Side-chain replacements in a nanobody designed against a hemerythrin-like protein

The starting design is a 119-residue nanobody modelled on a largely helical face of its target, a hemerythrin-like metal-binding domain protein from Noviherbaspirillum. All structures and binding effects here are computed, not measured.

Target: MCITLTPDSTTLGIAFMDDAHDALHRKLDQFSALSDDAFASAFEELIENVRAHFAEEEQAMQAIDFAGTSCHRGQHVQALSALHHALQRIREGAIAEGREVIGLFSQWLNFHIGSMDAMLALVMRDVQAEKASCVAA

Starting design, numbered sequentially rather than by an antibody scheme: QVQLVESGGGLVQPGGSLRLSCAASGSISKIAIMGWYRQAPGEQRESVASMTSRGKTYYADSVKGRFTISRDNAKNTVALQMNSLKPEDTAVYYCHALRFSPQSLGYYWGQGTQVTVSS

The two are predicted to dock like this:
Amino acid sequence: MCITLTPDSTTLGIAFMDDAHDALHRKLDQFSALSDDAFASAFEELIENVRAHFAEEEQAMQAIDFAGTSCHRGQHVQALSALHHALQRIREGAIAEGREVIGLFSQWLNFHIGSMDAMLALVMRDVQAEKASCVAA
Amino acid sequence: QVQLVESGGGLVQPGGSLRLSCAASGSISKIAIMGWYRQAPGEQRESVASMTSRGKTYYADSVKGRFTISRDNAKNTVALQMNSLKPEDTAVYYCHALRFSPQSLGYYWGQGTQVTVSS
């Protein structure tokens, strides 16, 4: 008997991040069932959701003067650039490329959450704990 | 880093053939989508042919039946066999690739190779 490990190993304990990551995963899961006709519109919505979430993370990084901001933002820029190019390919009729990009982006996102976002979340929790200690004093 | 190196361009007469090749070099990584764009003087760059990692192909209407894309995943190379060439095929041909690694998801471009079809 194989026992599947739960809960989700990508849960970070920062509400806005966990909620956005869950919503992105649910949206990504929907793409396999989409017709070619609906694919471009859904992909464009995905890009906006990703951009908005990355902007929220970047605001949080700025608010705590996060040391890893440059590297973290660099990954965001590169991923968004790849998604925008893929949307252009989809609108040009190369839908199969778009479908492969969805799978690759999903894999990249899981790694990004477990590495870059996890490090950000760890520092955010430390900053929050420091503020709570100061208030109690 | 990924570097894409094109070869096989040149001068050919109408009705002739050329085979373009593109090799990806650099860090070991998954190369997912490989393909070719072209740009003629004064025109926008257009997609010519591409292939996904699972072998699904795309061809521009202007080249269907004349051009064939193939790839060798073991060597990280893609080739474009161009038959029945026409003056309208004259352009700089660019290799492109989508690369995935844990830290990077991005499209990469070669520097281009000139194809000239002239009588």

In the binder's CDR2 loop, S50 and S53 hydrogen-bond to target E97 and E100, respectively. In CDR3, F100 and L105 cover a hydrophobic patch around target L104, F105 and W108. Replacements always refer to the binder.

The first variant is L105A/Y107L. Originally, binder L105 touches target A82, F105 and W108, and binder Y107 touches target A82 and H85. The pair is a predicted gain for binding and becomes the running best. The new alanine meets target Q78 and the leucine keeps H85, a reduced footprint that does not explain the gain.

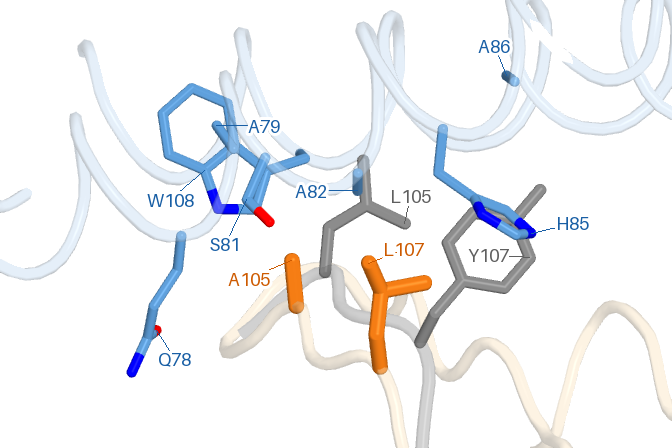
L105A/Y107L near target Q78, A82, H85 and W108, with old side chains gray, new ones orange and target residues blue. The close-ups each come from a single predicted structure, whose polar contacts are dashed; the description keeps to bonds found in a majority of the models.

K30L/L107Y replaces a lysine with no stable target contact and the leucine against target H85. After these replacements, predicted affinity is about the same, and neither is kept. The tyrosine touches target S81 and H85, and binder Y37 gains hydrogen bonds to target R89 and E92, without evident net benefit.

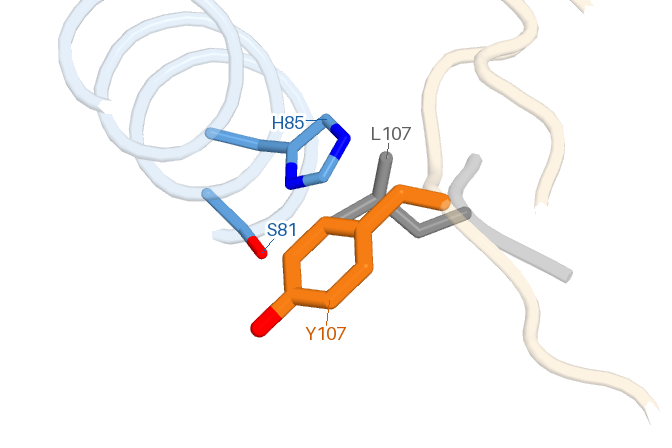
L107Y beside target S81 and H85.

T52S/A105F changes the threonine on target E97 and the alanine on target Q78. This variant's predicted affinity sinks far below the running best. The phenylalanine reaches across the hydrophobic patch, but the serine only grazes target E100, and binder S53 loses its hydrogen bonds to that glutamate. A loosened CDR2 may outweigh the added packing.

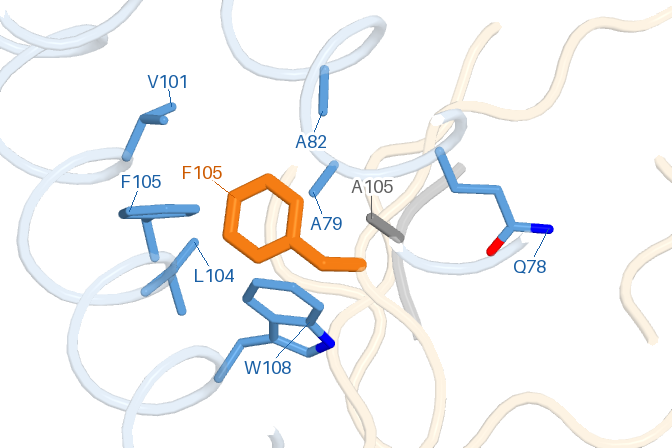
A105F among target A79, A82, L104, F105 and W108.

T52L/A105L puts leucines at the same two positions, which touch target E97 and Q78. The pair is a predicted loss for binding. Binder L52 lies against target A96 and E97, while L105 recovers its starting contacts, so the contacts offer no clear cause.

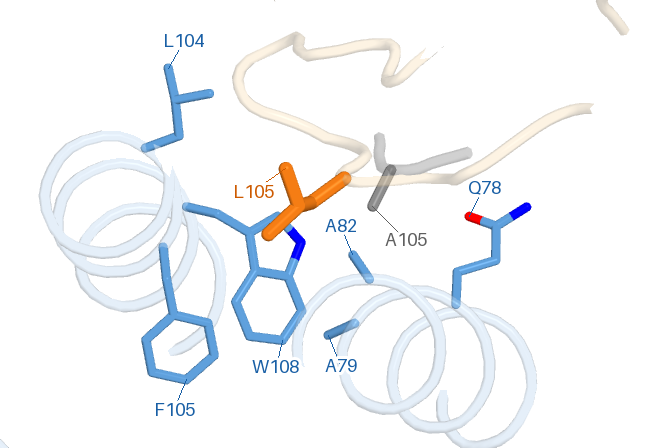
A105L near target Q78, A82, F105 and W108.

P102S/A105F replaces the proline on target F111 and the alanine on target Q78. Afterward, computed affinity is much lower. The serine still touches F111, and the phenylalanine again covers the patch. Losing proline's rigidity may unsettle the loop, or the new ring may crowd binder F100.

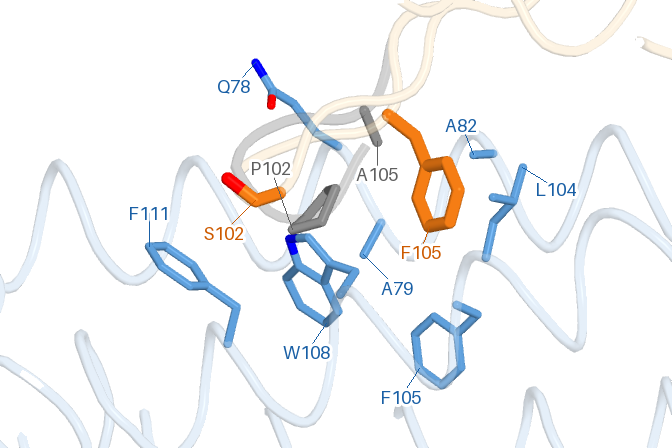
P102S/A105F near target A82, L104, W108 and F111.

S53W/F100N removes the serine bonded to target E100 and the ring contacting target A82, V101, L104, F105 and W108. The variant's affinity is expected to fall far below the running best. No reliable bound arrangement emerges, so its contacts are unknown. Tryptophan may be too bulky for the serine's site, and asparagine too polar for the patch.

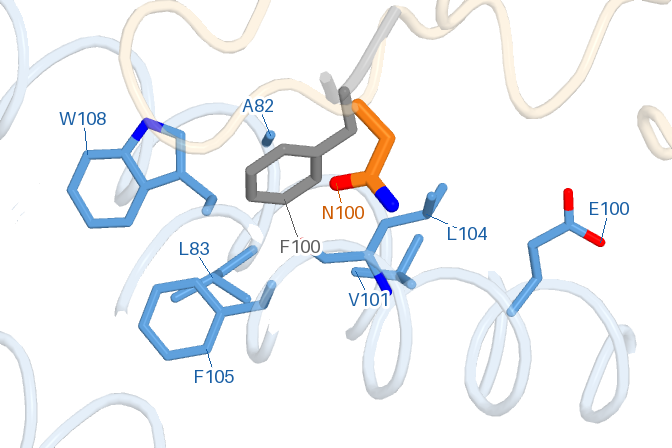
F100N laid onto the earlier design's pose, near target V101, L104, F105 and W108.

A32G/F100M changes that same ring and an alanine that brushes target E100 and L104. The pair is a modelled gain for binding and joins the running best. Glycine remains peripheral, while methionine contacts target L104, F105 and W108. A flexible hydrophobic chain may fit here better than a rigid ring, although glycine's backbone freedom could also contribute.

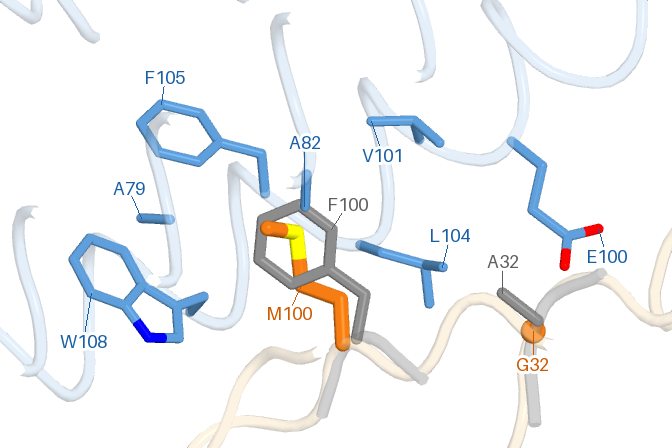
A32G/F100M near target E100, L104, F105 and W108.

T52I/S101P replaces the threonine now touching target A96, E97 and E100, and a serine at the edge of target W108. With both in place, predicted affinity is much lower. The new residues keep those contacts, but binder S53 loses its backbone hydrogen bond to target E100. The larger isoleucine may displace CDR2, or proline may strain CDR3.

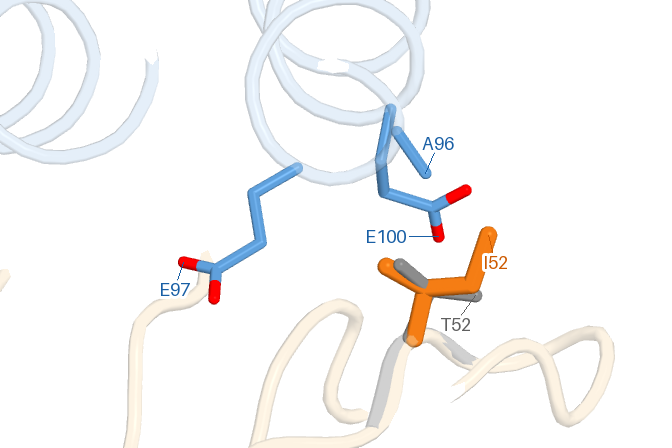
T52I beside target A96, E97 and E100.

A105F/L107Y enlarges the alanine on target Q78 and the leucine now on target A82 and H85. This variant's predicted affinity rises above the running best, and both replacements are carried forward. The phenylalanine spans target A79, A82, L104, F105 and W108, and the tyrosine keeps the leucine's partners. Binder K30 and the I33 backbone gain hydrogen bonds to target Q107 and E100, respectively. The ring makes the same contacts in the two earlier A105F variants, so the difference may lie in its accompanying replacements or in room left by binder M100.

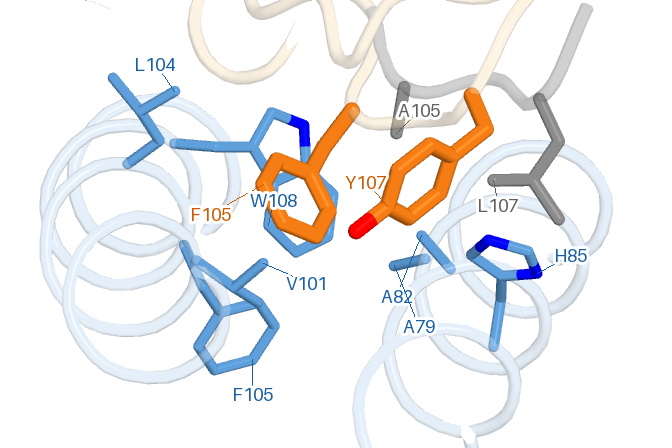
A105F/L107Y among target A79, A82, H85, L104, F105 and W108.

G106N/Y107F alters a glycine that skims target Q78 and A82 and the tyrosine on target A82 and H85. The pair is a large predicted loss for binding. Phenylalanine preserves the ring contacts and asparagine scarcely reaches Q78, but the hydrogen bonds from binder K30 and I33 disappear. The loop may depend on glycine's flexibility, though the missing hydroxyl could also matter.

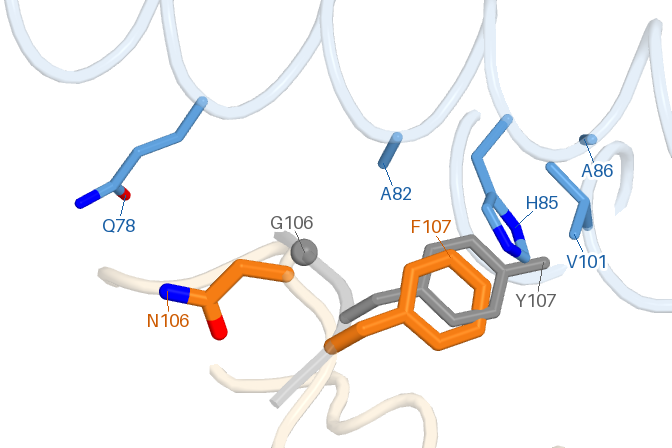
G106N/Y107F near target Q78, A82 and H85.

Y58K/S101Y replaces the serine near target W108 and a tyrosine that rests on target A94, A96 and E97 while hydrogen-bonding to the backbone of I95 and A96. After the change, modelled affinity is lower. Both new side chains make only glancing contacts, so the lost packing and bonds of binder Y58 are a plausible cause.

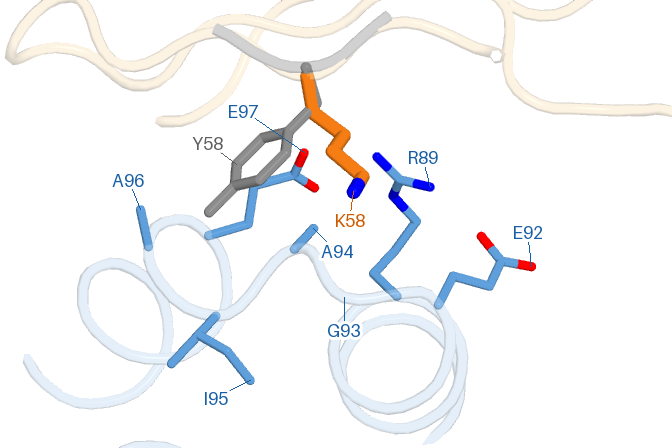
Y58K beside target R89 and E92 through E97.

I33K/S104I changes an isoleucine that touches target E97 and bonds through its backbone to target E100, plus a serine grazing target Q78 and W108. The variant's computed affinity drops far below the running best. It cannot be placed on the target with confidence, leaving the cause uncertain. Nearby glutamates alone appear insufficient to make this lysine-bearing variant favorable.

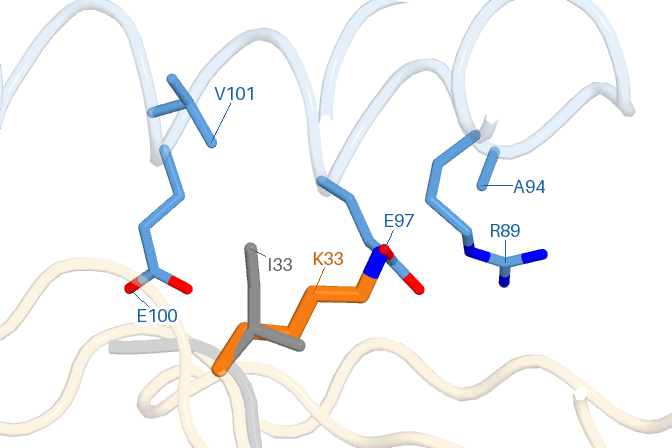
I33K laid onto the earlier design's pose, near target R89, E97 and E100.

T52Y/Y107D replaces the threonine on target A96 and E97 and the tyrosine on target A82 and H85. Together they are a large predicted loss for binding. The new tyrosine also reaches target E100 and the aspartate bonds to target S81, but the ring contact with H85 goes, as do the hydrogen bonds from binder K30 and I33. Either added bulk in CDR2 or the new charge could shift the interface.

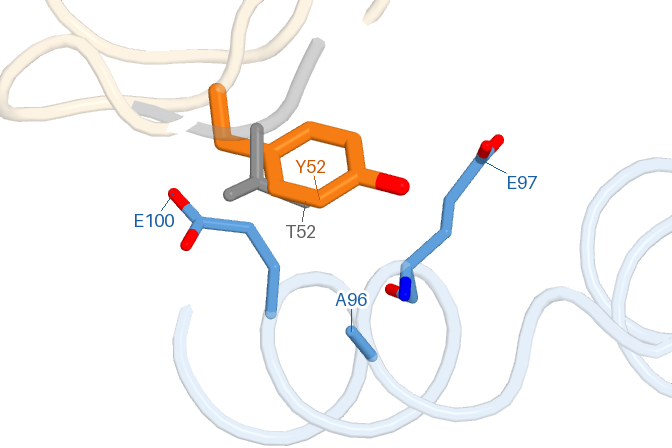
T52Y beside target A96, E97 and E100.

Y58F/F105Y removes a hydroxyl from the ring bonded to the target backbone at I95 and A96, and adds one to the ring on the hydrophobic patch. After this exchange, expected affinity is much lower. Binder F58 retains only target A94, while binder Y105 keeps the phenylalanine's contacts. Lost hydrogen bonds and burial of an unpaired hydroxyl may both contribute.

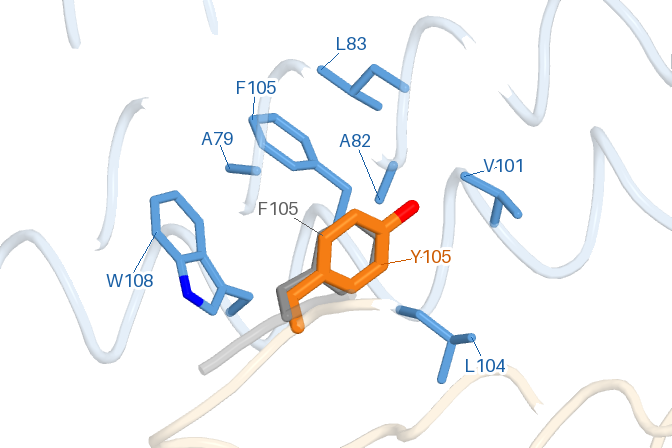
F105Y among target A79, A82, L104, F105 and W108.

Y58K/Q103H replaces the tyrosine lying along target A94 to E97 and a glutamine whose backbone bonds to target Q75. The variant's predicted affinity stays roughly level with the running best, which is retained. Lysine contacts target G93 and A94, and histidine keeps the Q75 bond while adding packing and a hydrogen bond with target T4. These additions may offset the loss of the tyrosine.

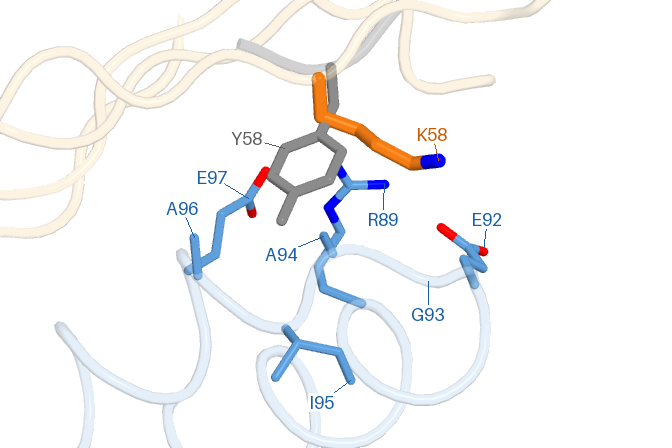
Y58K near target R89, G93, A94 and E97.

The best design overall is A32G/F100M/L105F relative to the start, with binder Y107 restored. Its interface is modelled with confidence, and it is predicted to bind far better than the starting design.

Final design: QVQLVESGGGLVQPGGSLRLSCAASGSISKIGIMGWYRQAPGEQRESVASMTSRGKTYYADSVKGRFTISRDNAKNTVALQMNSLKPEDTAVYYCHALRMSPQSFGYYWGQGTQVTVSS

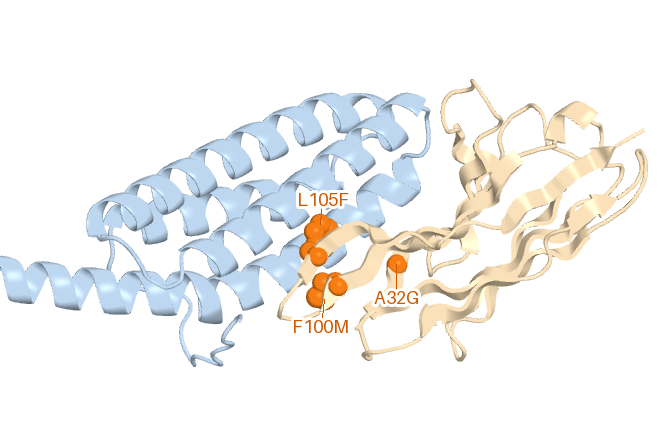
The final complex, with the target pale blue, the binder pale orange and side chains that differ from the start as orange spheres.

Against this target, the predictions favor nonpolar coverage of the patch around target L104, F105 and W108, best supplied by a flexible methionine at binder position 100 together with phenylalanine at 105. Around that core, they favor binder P102 on target F111, glycine at binder 106 and tyrosine at 107 against target H85, where leucine is also tolerated. At the acidic edge, they favor binder I33 and a compact T52 against target E97, S53 bonded to target E100, and Y58 bonded to the target backbone. They argue against polar replacements at binder 100 or 105, charge at 33 or 107, and changes at 52 or 53, even where contacts are added. Because every variant pairs two replacements, these preferences for individual positions remain inferences.